A binder for this site on lipid A 3-O-deacylase (PagL) from Rhodobacterales faced a problem of mixed chemistry. It had to cover a largely hydrophobic surface spread over helices, strands and loops, while accommodating scattered positive charges and backbone groups that are costly to bury without a partner. Every structure and outcome here was computed, with prediction standing in for an assay.

The target sequence was: MLFRWVLTMNMLKKAALAVCLLVPSQLWAWDFMPDEIRVPLGSRHVNNQMDVDLNEINPGFALTWNGGWADITAGSLRNSFHNTAPFITISRDFWEGEHCSLAGFVGTAHYPELSDTVQFQHNGWIPIGGLHSECGPFFVQAMPGRGLIGGPSGKAHSDVILVFGLTLDIGN

The starting design, a 73-residue minibinder, was: SPEAEERRRQLDARAAVIFYIAGLMLRAVYNPSEKAEETFASFLDETLDYIANHDVNDADGLLAFLDDFKARQ

The binder's first helix lay across the target's strands and nearby loops, and its second ran along the target helix spanning Met11 to Leu22. Each mutant was made from, and compared with, the current lead, meaning the best design so far.

Leu11→Asp, in the binder's first helix, performed about as well as the starting design in silico and was not kept. Leucine had rested against the target's Pro24 and Trp69, whereas aspartate only grazed Ser25 and Trp69. Losing that packing cost little, which suggested that hydrophobicity was not essential here.

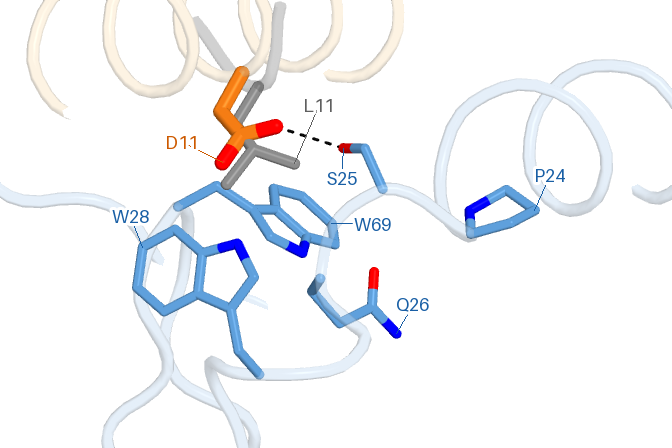
Leu11→Asp, with the old side chain in gray, the new one in orange, and target residues including Pro24, Ser25 and Trp69 in blue. The close-ups each come from a single predicted structure, whose polar contacts are dashed; the text follows the consensus of the predictions, so the two can differ.

Leu44→Tyr, in the second helix, underperformed in silico. Leucine had nestled among Met11, Lys14 and Ala15 of the target helix, and with tyrosine the binder could not be placed reliably. A long, rigid ring probably fitted poorly between the two helices.

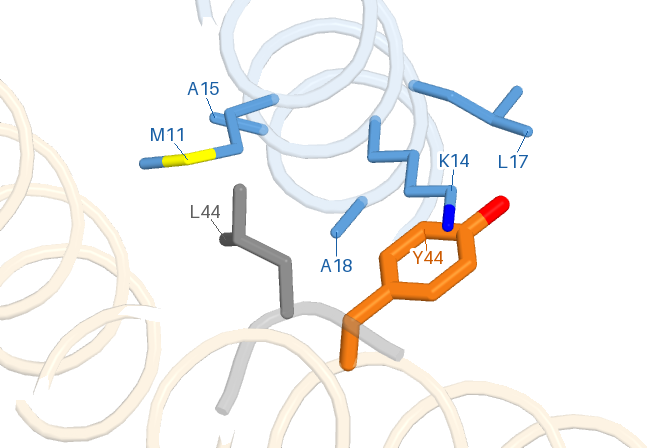
Leu44→Tyr beside the target's Met11, Lys14, Ala15 and Ala18.

The first-helix mutant Met25→His underperformed the current lead. Methionine had lain against the target's Pro127, but the mutant's position on the target was uncertain. A flexible, nonpolar chain may have suited the proline ring better than a polar imidazole did.

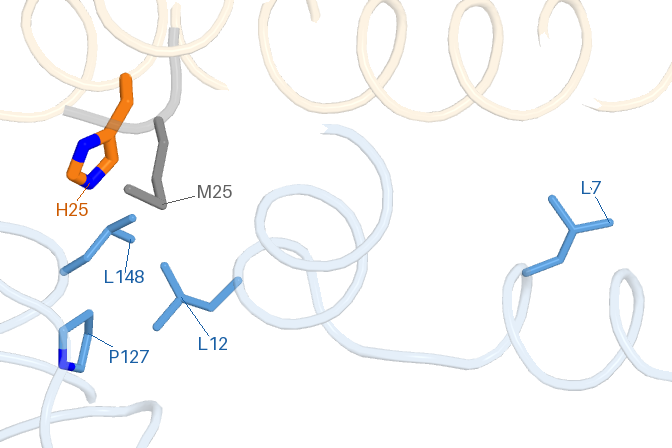
Met25→His with the target's Leu7, Leu12, Pro127 and Leu148.

Ser33→Phe, in the loop between the binder's helices, made no appreciable difference and was set aside. Neither residue held a steady contact with the target, so the added ring apparently found nothing to cover.

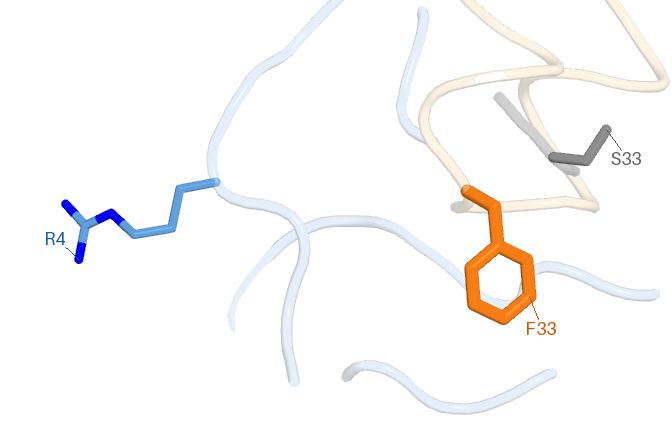
Ser33→Phe near the target's Arg4.

With Ile18→Tyr, in the first helix, the design underperformed in silico. Isoleucine had filled a hydrophobic patch formed by the target's Val19, Leu22, Val23 and Trp69. No dependable arrangement emerged for the mutant, perhaps because the patch could not accommodate a larger ring tipped with a hydroxyl.

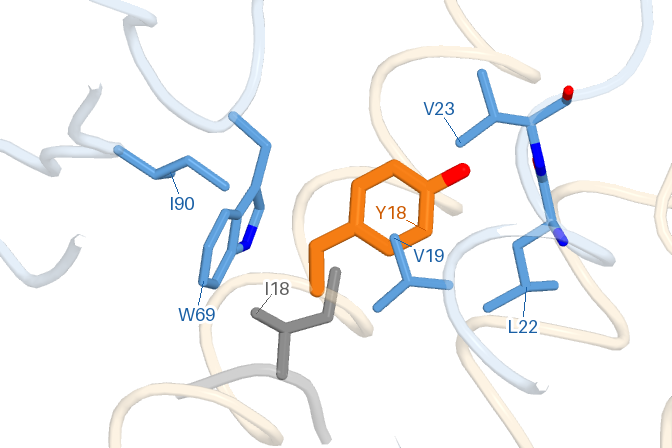
Ile18→Tyr among the target's Val19, Leu22, Val23 and Trp69.

Asp45→Ile, in the second helix, also underperformed. Aspartate had formed a salt bridge with the target's Lys14, which isoleucine could not supply. The mutant's placement was doubtful, but losing this charge pair was a plausible cause.

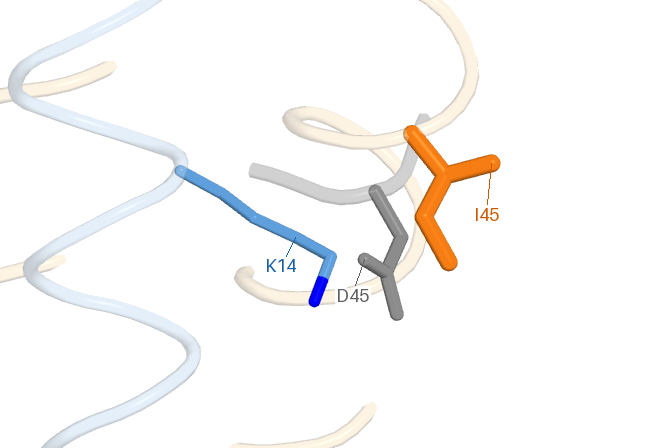
Asp45→Ile beside the target's Lys14.

The loop mutation Asn31→Phe outperformed the starting design in silico, and this mutant became the current lead. Asparagine had no consistent partner, and phenylalanine only brushed the target's Arg146. Aromatic rings can interact favorably with arginine, but so faint a contact did not fully explain the gain.

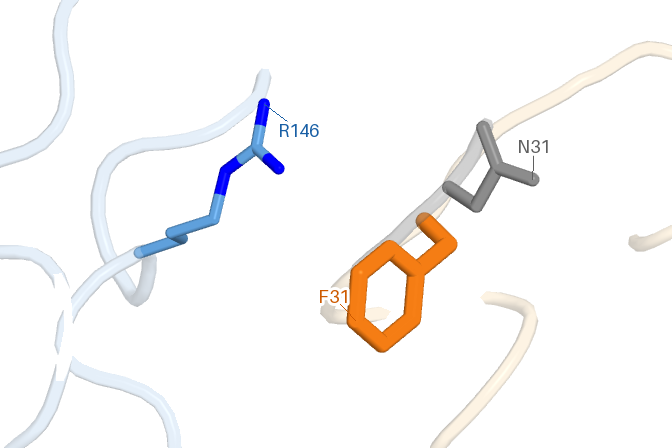
Asn31→Phe near the target's Arg146.

Leu11→Gly underperformed the current lead, which now carried Phe31. Leucine had leaned on the target's Pro24, while glycine scarcely reached Pro24 or Trp69, and the binder's Arg7 lost its hydrogen bond to the target's Gln26. Because aspartate had been tolerated, the likelier problem was the absence of any side chain, which can loosen a helix, rather than lost hydrophobicity.

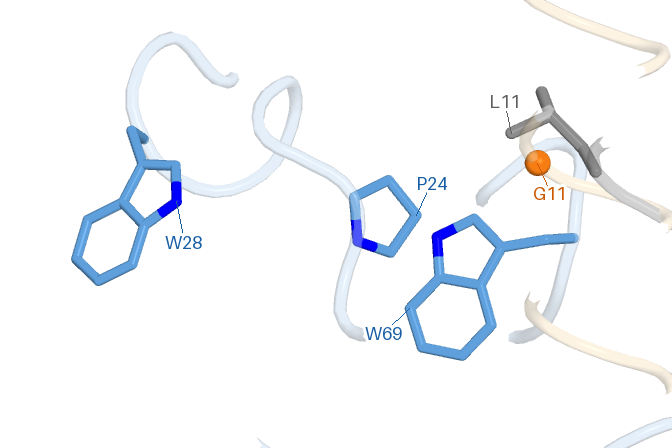
Leu11→Gly with the target's Pro24, Trp28 and Trp69.

Tyr30→Met, at the end of the first helix, underperformed by a wide margin. In the current lead, tyrosine had hydrogen-bonded to the backbone of the target's Pro127 and sat against Pro144 and Gly147. The mutant had no well-defined position on the target, possibly because methionine offered neither the ring nor the hydroxyl.

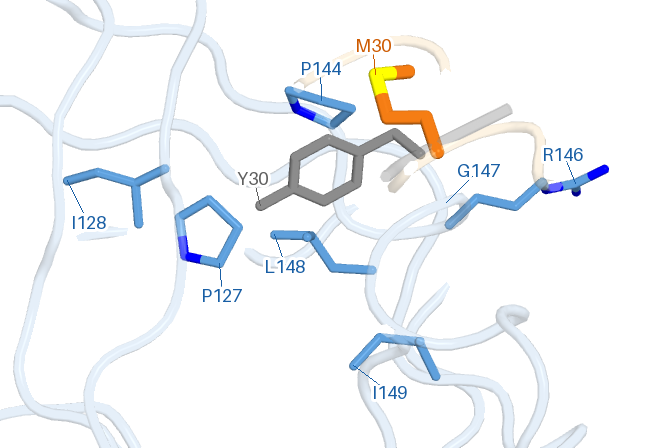
Tyr30→Met among the target's Pro127, Pro144, Arg146 and Gly147.

In the second helix, Phe40→Gln underperformed in silico. Phenylalanine had covered the target's Met11 and Ala15, whereas glutamine reached only Met11. Farther away, the binder's Val56 parted from the target's Leu22. A polar amide was presumably a poor cover for this oily face of the target helix.

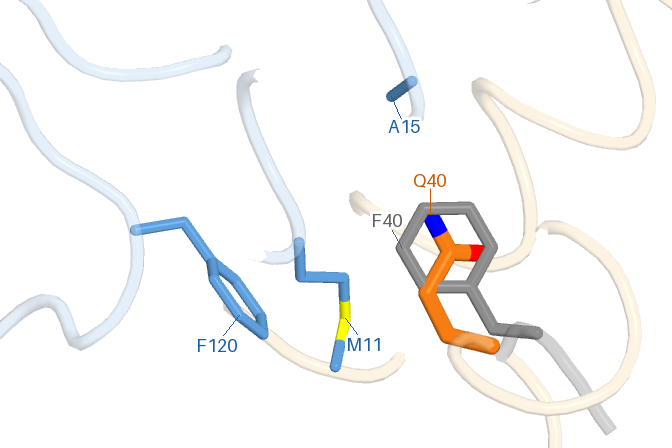
Phe40→Gln with the target's Met11, Ala15 and Phe120.

Gly23→Ala, within the first helix, outperformed the current lead in silico and was carried forward with Phe31. Neither residue touched the target steadily, although the backbone of the binder's Leu11 gained a hydrogen bond to the target's Trp69. Alanine favors helices much more than glycine does, so the benefit may have come indirectly, from a steadier helix.

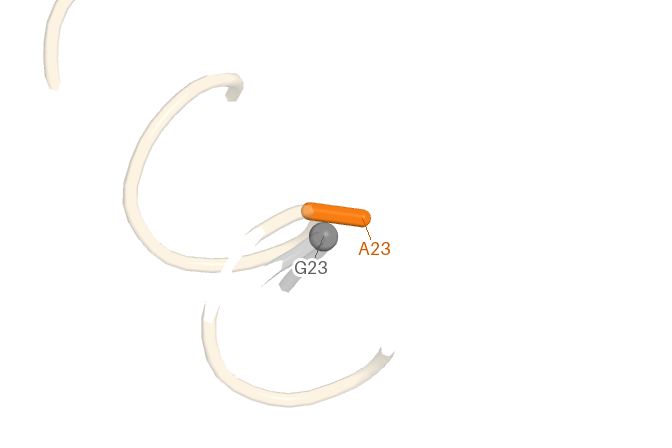
Gly23→Ala, with no target residue close enough to be drawn.

The second-helix mutant Ala41→Leu underperformed badly. Alanine had touched the target's Met11, and leucine reached Lys14 as well. Elsewhere, however, the binder's Leu11 lost both its packing and its hydrogen bond with the target's Trp69, and the binder's Val56 left the target's Leu22. The extra bulk may have acted as a wedge, adding a local contact at the expense of distant ones.

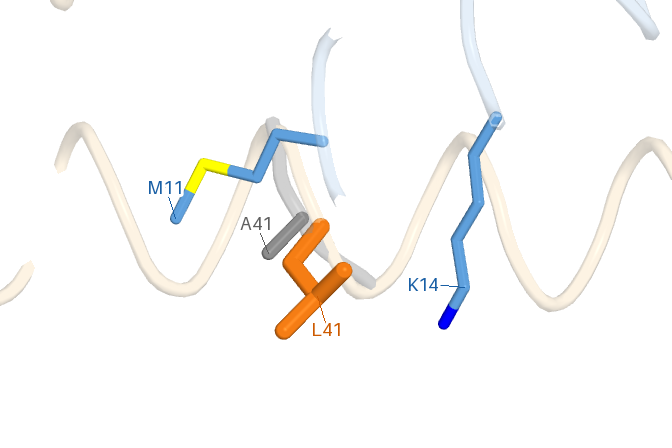
Ala41→Leu beside the target's Met11 and Lys14.

Leu11→Phe greatly underperformed the current lead. Leucine had contacted the target's Pro24 and Trp69, with its backbone hydrogen-bonded to the latter, and the mutant could not be positioned with any certainty. Taken with the aspartate and glycine results, this suggested that the position called for a side chain of moderate size.

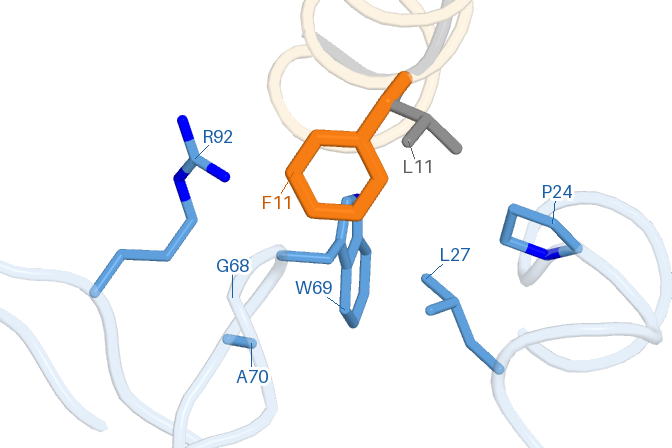
Leu11→Phe, laid onto the earlier design's pose, with the target's Pro24, Leu27, Trp69 and Arg92.

Val29→Gln, near the end of the first helix, far outperformed the current lead in silico and joined Ala23 and Phe31. Valine had rested on the target's Phe120 and Pro127. Glutamine kept those contacts, reached the target's Val118, and hydrogen-bonded to the backbone of Gln119 and Phe120. The binder's Phe19, Met25 and Leu26 also gained contacts with the target's Val106, Phe120 and Pro127, respectively. By pairing with the loop's backbone, the amide seemed to seat the whole helix more closely.

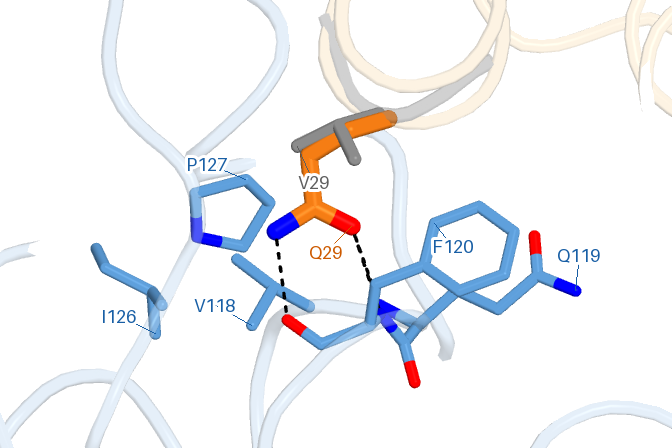
Val29→Gln among the target's Val118, Gln119, Phe120 and Pro127.

At the same position, Gln29→Phe underperformed sharply. The ring touched the target's Val118, Phe120 and Pro127 and added Leu148, but the backbone hydrogen bonds vanished, as did the contacts just gained by the binder's Phe19, Met25 and Leu26. Both a small and a large hydrophobic residue had now trailed glutamine, which pointed to hydrogen bonding as its advantage.

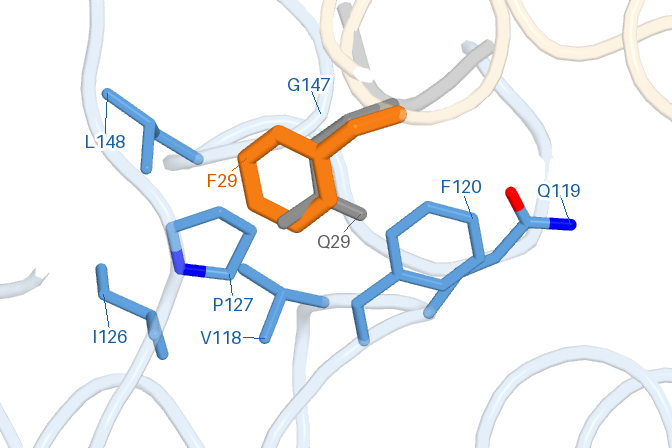
Gln29→Phe among the target's Val118, Gln119, Phe120, Pro127 and Leu148.

Ile51→Leu, in the second helix, came out roughly level with the current lead and was not adopted. Both isomers lay against the target's Leu21 and Leu22, so this patch seemed indifferent to their branching. The binder's Ile18 and Val56 lost contacts with the target's Val19 and Leu22, respectively, at no evident cost.

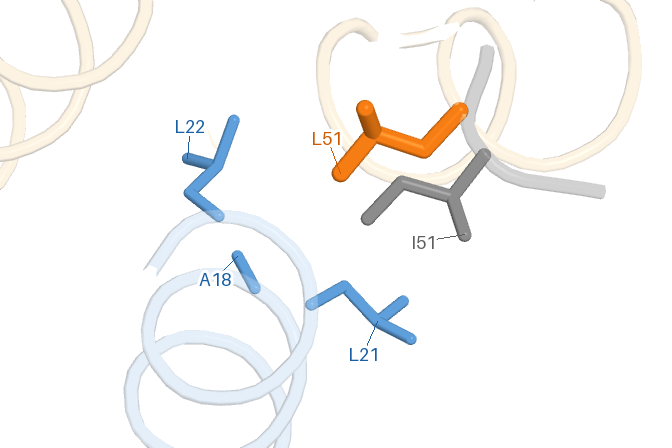
Ile51→Leu with the target's Ala18, Leu21 and Leu22.

Tyr30→Met, now made in the lead containing Ala23 and Gln29, again underperformed heavily. Tyrosine had hydrogen-bonded to the backbone of the target's Pro127 and touched Pro144 and Leu148. Methionine kept only Pro144 of these, though its own backbone bonded to the target's Arg146. The binder's Gln29 also lost its bond to the target's Gln119, while its Phe19 and Phe31 slipped off the target's Ile90 and Pro144, respectively. Tyrosine thus appeared to hold its neighbors in place too.

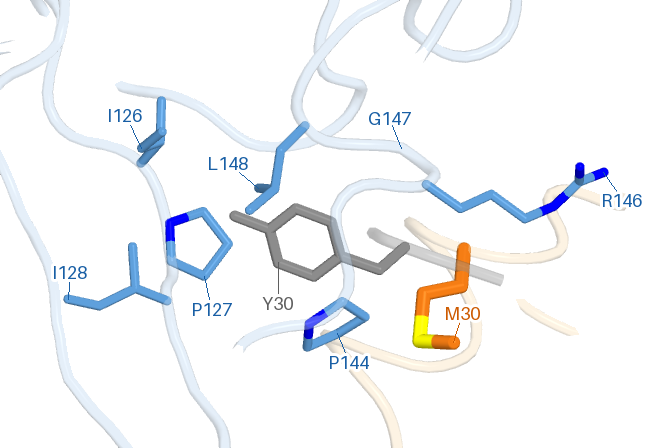
Tyr30→Met with the target's Pro127, Pro144, Arg146 and Leu148.

Ala28→Ile, in the first helix, underperformed in silico. Both residues touched the target's Phe120, so the larger one found no new partner, and the binder's Glu37 lost contact with the target's Met11. Crowding or isoleucine's weaker preference for helices may have contributed, but the contacts did not settle the cause.

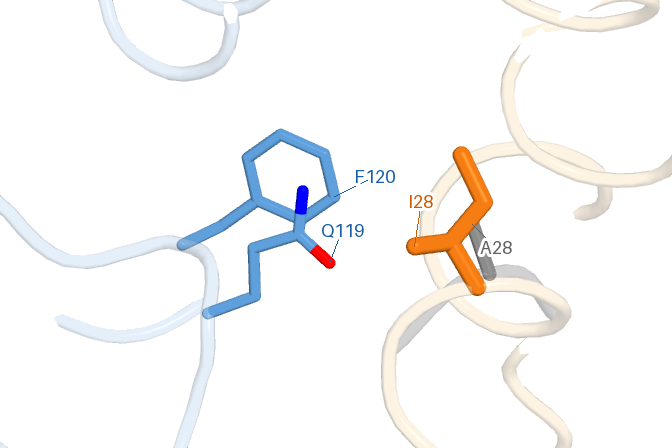
Ala28→Ile beside the target's Gln119 and Phe120.

The best design overall carried Gly23→Ala, Val29→Gln and Asn31→Phe. It far outperformed the starting design in silico, and its interface was predicted with confidence.

Its sequence was: SPEAEERRRQLDARAAVIFYIAALMLRAQYFPSEKAEETFASFLDETLDYIANHDVNDADGLLAFLDDFKARQ

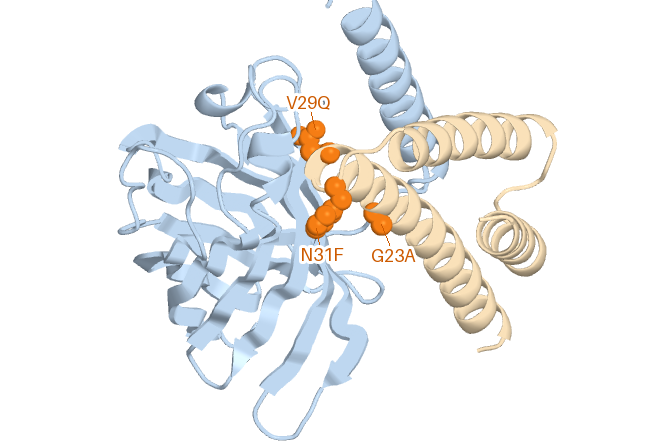
The whole final complex, with the target in pale blue, the binder in pale orange and the side chains that differ from the start as orange spheres.

Taken together, the predictions favored a closely fitted hydrophobic face secured by well-placed polar groups. On the binder's first helix, they favored Gln29 and Tyr30 for hydrogen bonds to the target's backbone, with nonpolar Ile18 and Met25 for packing. On the second, they favored hydrophobic Phe40 and Leu44 against the target helix, and acidic Asp45 opposite the target's Lys14. The binder's Phe19 and Leu26 on the strands, and its Asp12 paired with the target's Arg92, also lined the interface but were never varied.

Elsewhere in the binder, the predictions preferred helix-forming alanine at 23, phenylalanine at 31 and a medium-sized side chain at 11, and accepted either isoleucine or leucine at 51. They disfavored enlarging Ala28 or Ala41, putting aromatic rings at 11, 18 or 44, placing glycine at 11 or polar residues at 25 and 40, and trading the polar groups at 29, 30 and 45 for hydrophobic bulk.